Reading side-chain substitutions in a nanobody against a YqcC-like protein

The target is a YqcC-like domain-containing protein from Gammaproteobacteria: MPADIPGLLTDIEQALKALGWWQDAPPSPEALASTQPFCVDTLSLPQWLQFVLLPRLRALVAAGSPLPTRIAVYPMAVESFRGMKEDTQALAEAIAQLDEALSGQRVVRDA

The starting nanobody, numbered sequentially rather than by an antibody scheme: EVQLVESGGGVVQPGGSLRLSCAASGFTVSSYYMYWYRQAAGIERELIASINPRGTTYYVDSVKGRFTISRDNSENTMYLQMNSLRAEDTGLYYCASLQPDSEFPWLWVMYWGQGTLVTVSS

All structures and binding changes here come from a computational model that evaluates predicted interfaces, not from measurement.

The first design combines Y35→V in the binder's CDR1 with D101→Y in CDR3, and it ranks far worse than the start. Originally, Y35 lies against target E79 and D101 forms a salt bridge with target R70. The altered binder cannot be placed reliably on the target, so there are no new contacts to interpret, and neither substitution can be singled out. The start remains the running best.

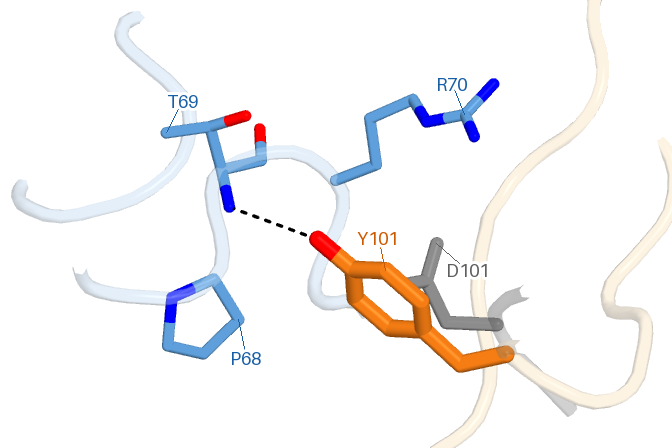
D101→Y near target P68, T69 and R70, with the old side chain in gray, the new one in orange and target residues in blue. The close-ups each come from a single predicted structure, whose polar contacts are dashed; a bond that most other predictions lack is treated as absent in the text.

Next, S50→R in CDR2 is computed to be favorable. Serine hydrogen-bonds to target E79, whereas arginine rests against that glutamate and forms a salt bridge with it. The new positive charge also lies near target R82, but in this background the attraction plausibly outweighs the repulsion. This design becomes the running best.

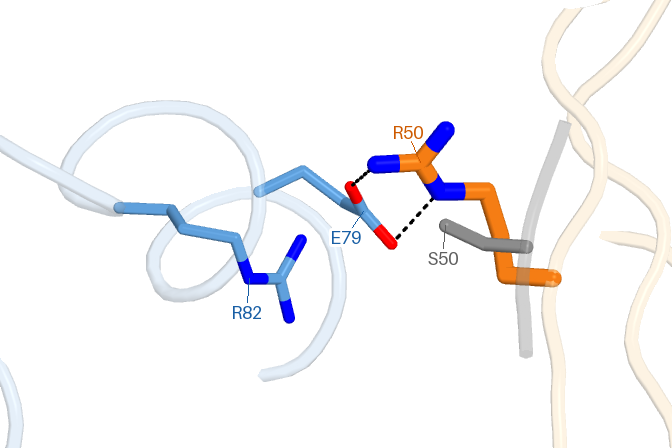
S50→R with target E79 and R82.

F104→Y in CDR3 is predicted to be harmless, though no help. Phenylalanine sits against target L60, L67 and P68. Tyrosine keeps L60 and P68, gives up L67 and adds a hydrogen bond to the backbone of target P66. The exchange appears to be about even, and F104 stays.

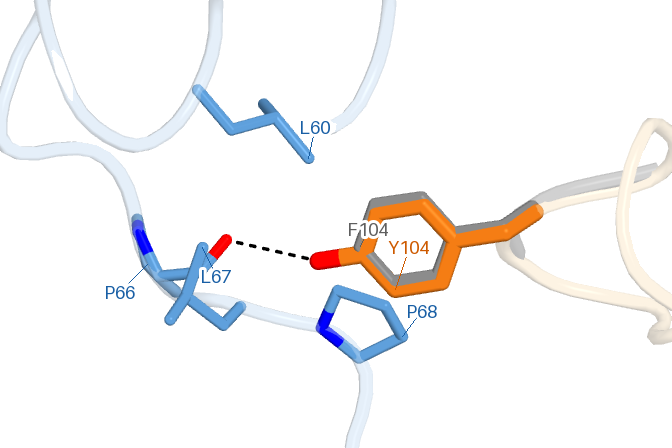
F104→Y among target L60, P66, L67 and P68.

With Y58→L in CDR2, the design scores about level with the running best. Both side chains lean on target R82, which suggests that this contact does not need an aromatic ring. The substitution is not carried forward.

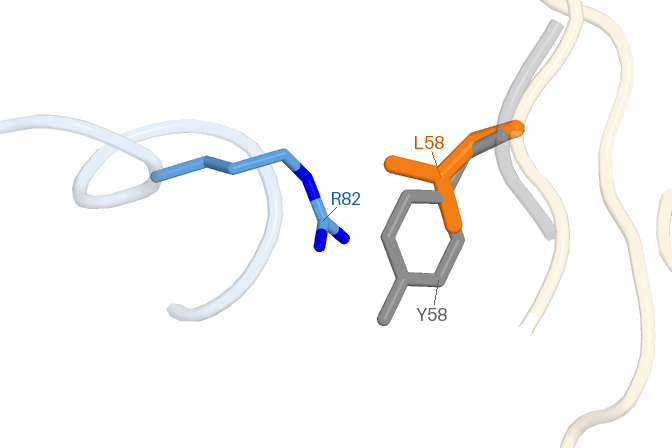
Y58→L beside target R82.

Two CDR3 substitutions, F104→I and W106→Y, are together expected to hurt badly. Isoleucine holds on to target P68 but loses L60 and L67. Where tryptophan lies against target R56, L57 and L60, tyrosine only grazes F38, W48, V52 and R56. Binder W108 also loses contact with target W48. The loop's hydrophobic fit seems to loosen broadly, although this design cannot divide the cost between the substitutions. Both are dropped.

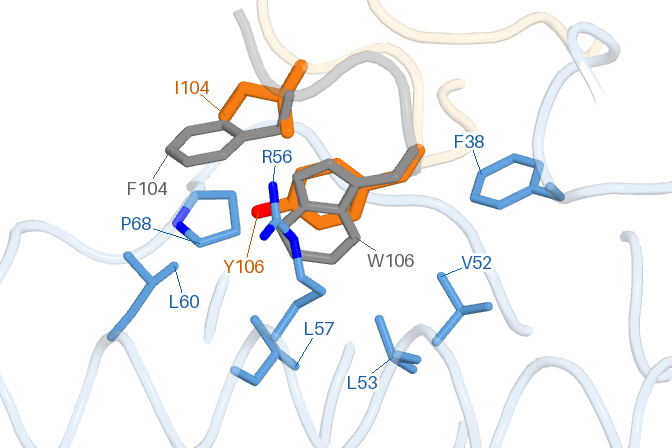
W106→Y and F104→I with target F38, V52, L53, R56, L57, L60 and P68.

F104→D scores far below the running best. Aspartate leaves the patch formed by target L60, L67 and P68 and lies against target R70 instead, while a hydrogen bond from binder Y35 to target E79 disappears. A short, charged side chain is probably a poor cover for that nonpolar surface, so phenylalanine is retained.

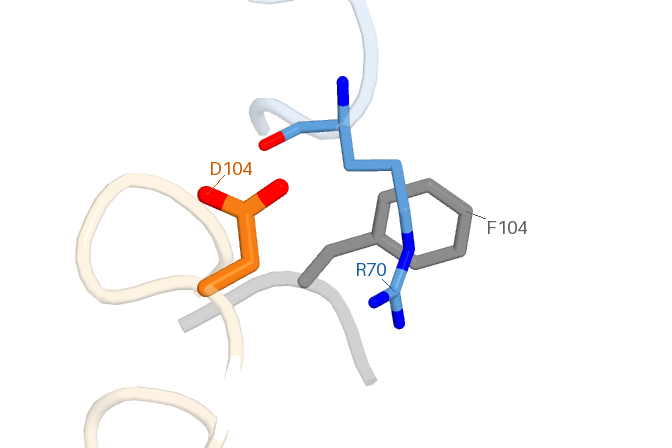
F104→D near target R70, with the old binder superimposed on the new pose.

Pairing Y58→D in CDR2 with W108→L in CDR3 is computed to be strongly unfavorable. Despite its complementary charge, aspartate hardly reaches target R82, which tyrosine contacts. Leucine preserves the contact with target F38 and the main-chain hydrogen bond to target A72, but loses tryptophan's contacts with target W48 and M76. Binder Y32 gains a contact with target P37. Either substitution could account for the decline, and neither is kept.

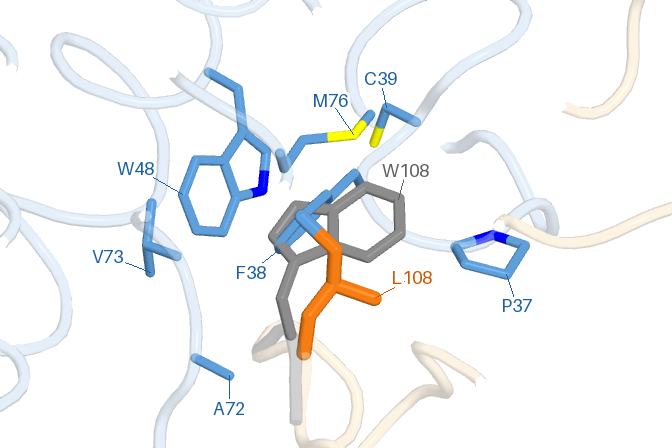
W108→L with target P37, F38, C39, W48, A72, V73 and M76.

W108→L on its own ranks far worse than the running best. Leucine touches target P37 and F38 and retains the backbone bond to A72, but again misses target W48 and M76. The hydrogen bond from binder Y35 to target E79 is lost too. This substitution is therefore enough for a large predicted loss, perhaps because it leaves part of a hydrophobic pocket uncovered. It is discarded.

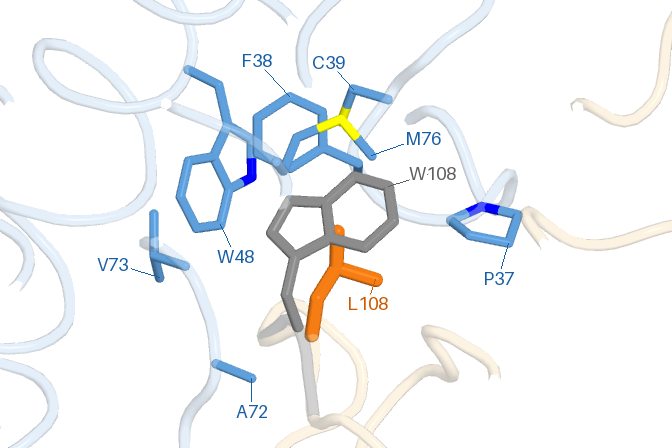
W108→L alone, surrounded by target P37, F38, C39, W48, A72, V73 and M76.

F104→E is predicted to be very harmful. Glutamate gives up the ring's contacts with target L60, L67 and P68 and finds no stable partner in return. Its extra length over aspartate offers no rescue, supporting the inference that a carboxylate, which is costly to remove from water, does not suit this patch. The running best is unchanged.

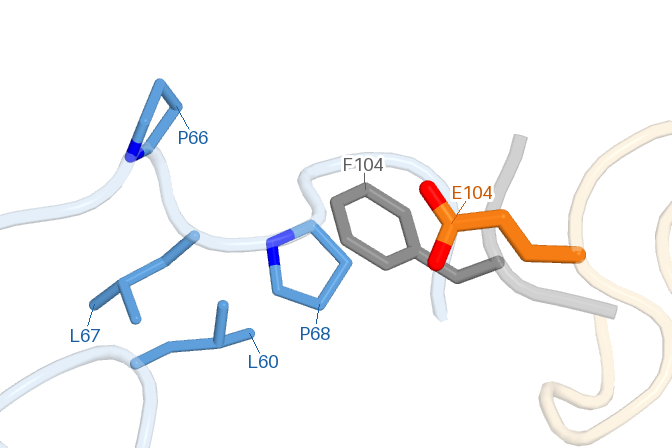
F104→E with target L60, P66, L67 and P68.

Made singly, W106→Y scores below the running best. Tyrosine still lies against target R56 but no longer against L57 or L60. Tryptophan's larger double ring probably spans more of this target helix, reaching the leucines as well as the arginine. W106 stays.

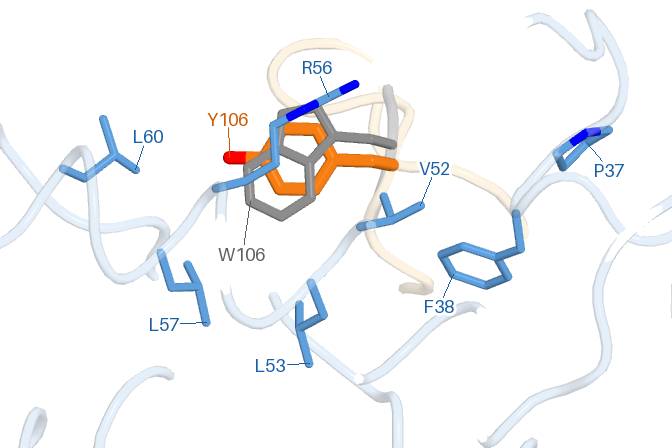
W106→Y with target P37, F38, V52, L53, R56, L57 and L60.

The next design carries F104→L, which is expected to hurt. Leucine keeps target P68 but loses L60 and L67. The penalty is milder than with either acidic residue, suggesting that nonpolar character is useful here but that a broad aromatic ring fits better. Leucine is not adopted.

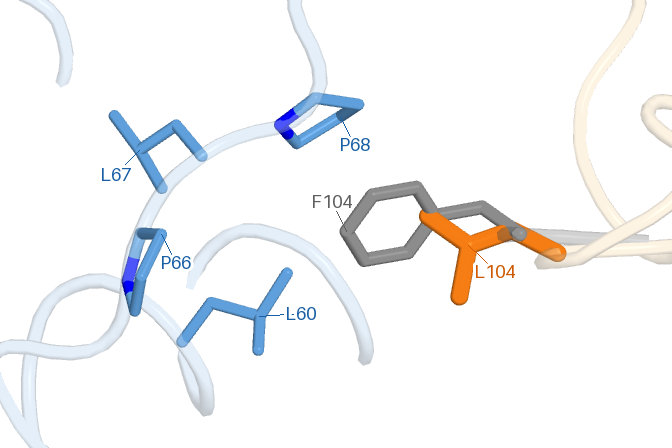
F104→L beside target L60, P66, L67 and P68.

W108→P in CDR3 ranks better than the running best. Proline keeps the contacts with target F38, W48 and M76 and the backbone hydrogen bond to A72, and it now also nestles against A72 and V73. The gain comes even though binder Y33 loses its contact with target M76 and binder Y35 its hydrogen bond to target E79.

The comparison with leucine is instructive: both are smaller than tryptophan, yet only proline maintains contact with target W48 and M76. Shape thus seems to matter more than bulk, and proline's ring may also hold the loop backbone in a suitable conformation. The running best now carries R50 and P108.

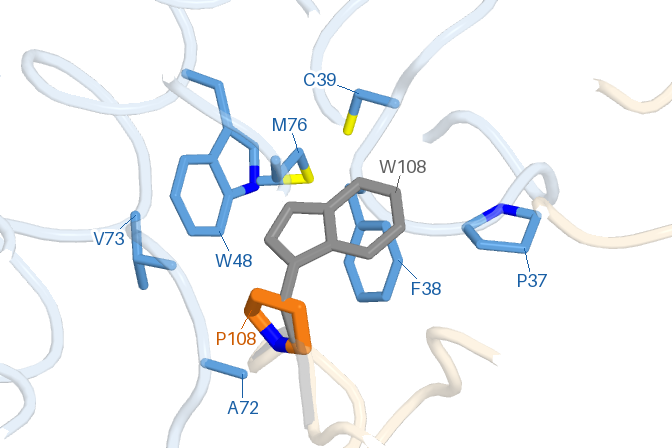
W108→P among target P37, F38, C39, W48, A72, V73 and M76.

Together, Q99→M and P100→K in CDR3 are computed to be roughly neutral. Methionine, like glutamine, only brushes target F38, and lysine lies against target P37 and F38 as proline does. Binder F104 picks up target L67, a contact it lacks in the current running best. The largely unchanged contacts are consistent with the even result, and the pair is set aside.

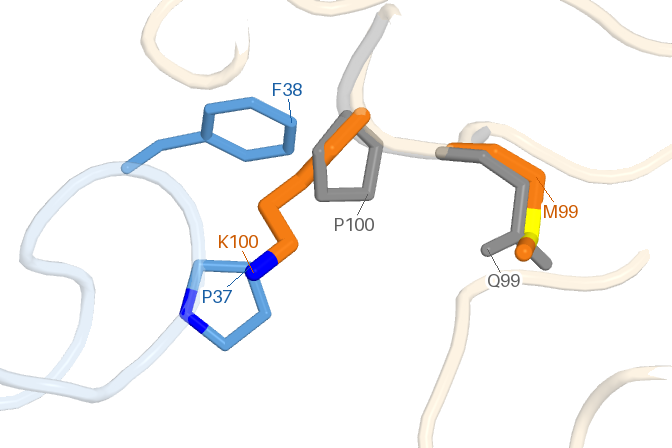
P100→K and Q99→M next to target P37 and F38.

F104→Y, now in the P108 background, ranks about the same as the running best. Both rings contact target L60 and P68, and tyrosine again hydrogen-bonds to the backbone of target P66. An added hydrogen bond need not bring a net gain, since it may merely replace bonds to water. F104 is kept.

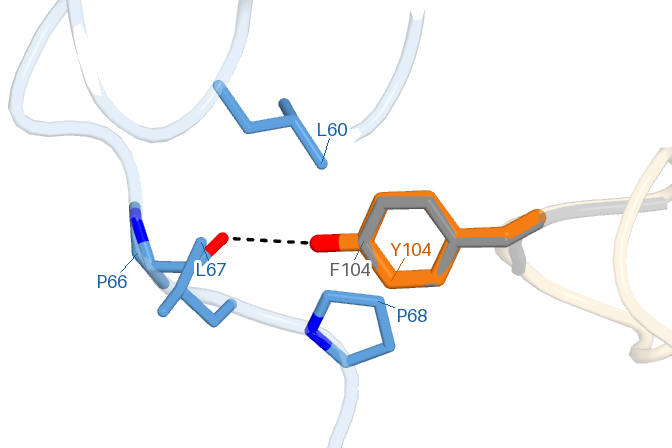
F104→Y with target L60, P66, L67 and P68.

Combining R50→S in CDR2 with D101→S in CDR3 is predicted to be helpful. Position 50 returns to its original serine, trading the salt bridge with target E79 for a hydrogen bond and removing the positive charge near target R82. S101 gives up the salt bridge to target R70 and has no lasting contact of its own. Nearby, binder M110 gains a backbone hydrogen bond to R70, binder Y111 no longer rests on R70, and binder F104 regains target L67.

The loop may settle better once position 101 releases R70, but the substitutions come together, so neither can take the credit. Arginine ranks above serine at position 50 in the starting background, so the reversal is not necessarily a benefit in itself. Both substitutions enter the running best.

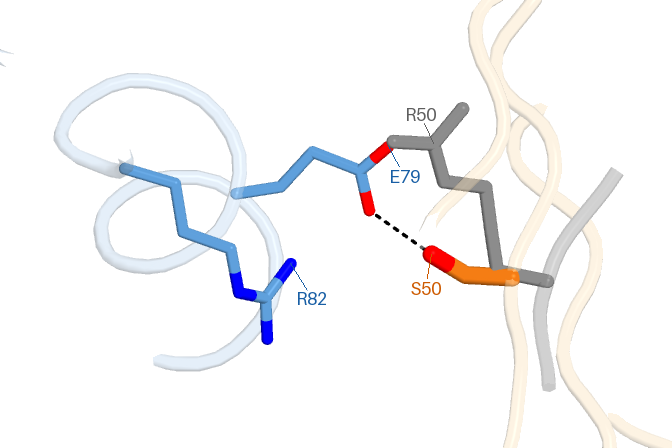
R50→S with target E79 and R82.

A design with N52→H in CDR2 and L107→W in CDR3 scores far below the running best. Asparagine only skims target E79, while histidine makes a backbone hydrogen bond with it. Tryptophan retains leucine's contacts with target P68 and I71 and adds L53 and L57. These added contacts do not explain the decline. Crowding by the larger side chains is possible, but neither substitution is tested alone, and both are dropped.

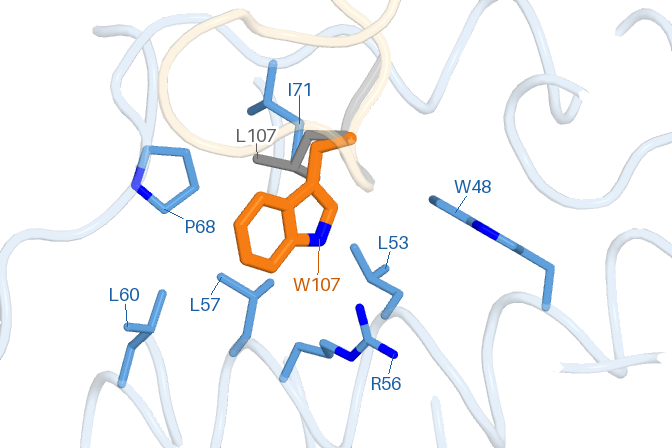
L107→W with target W48, L53, R56, L57, L60, P68 and I71.

The best design overall differs from the start only by D101→S and W108→P. It ranks far better than the start, and its interface is predicted with confidence.

Its sequence is: EVQLVESGGGVVQPGGSLRLSCAASGFTVSSYYMYWYRQAAGIERELIASINPRGTTYYVDSVKGRFTISRDNSENTMYLQMNSLRAEDTGLYYCASLQPSSEFPWLPVMYWGQGTLVTVSS

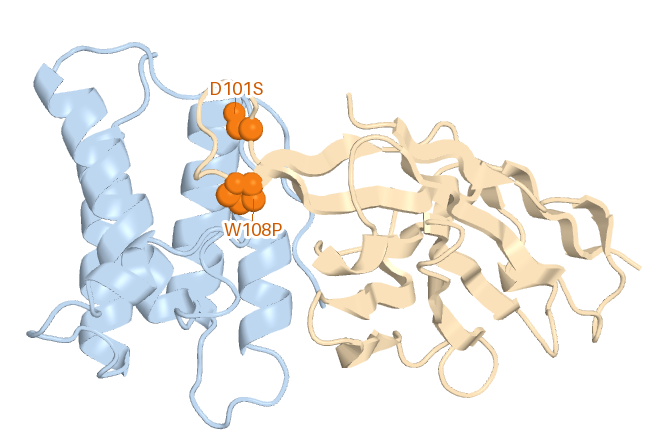
The whole final complex, with the target in pale blue, the binder in pale orange and side chains that differ from the start as orange spheres.

Against this target, the predictions favor a closely fitting, hydrophobic CDR3. Binder position 104 does best with phenylalanine or tyrosine over target L60 and P68, and position 106 with tryptophan along target L53, R56, L57 and L60. Proline is preferred at 108, where it fits among target F38, W48, A72, V73 and M76 and keeps the backbone bond to A72. Binder L107 covers target P68 and I71, while V109 and M110 engage target R70, with no salt bridge needed from position 101.

Around this core, binder Y33 and S50 meet target E79, and framework E44, which is never varied, pairs with target R106. Position 58 accepts tyrosine or leucine, and positions 99 and 100 tolerate the one pair of substitutions tried. The predictions argue against acidic residues or leucine at 104, tyrosine at 106 and leucine at 108. Y35→V, D101→Y, F104→I, Y58→D, N52→H and L107→W appear only in unfavorable pairs, so they call for caution, although their individual effects remain unknown.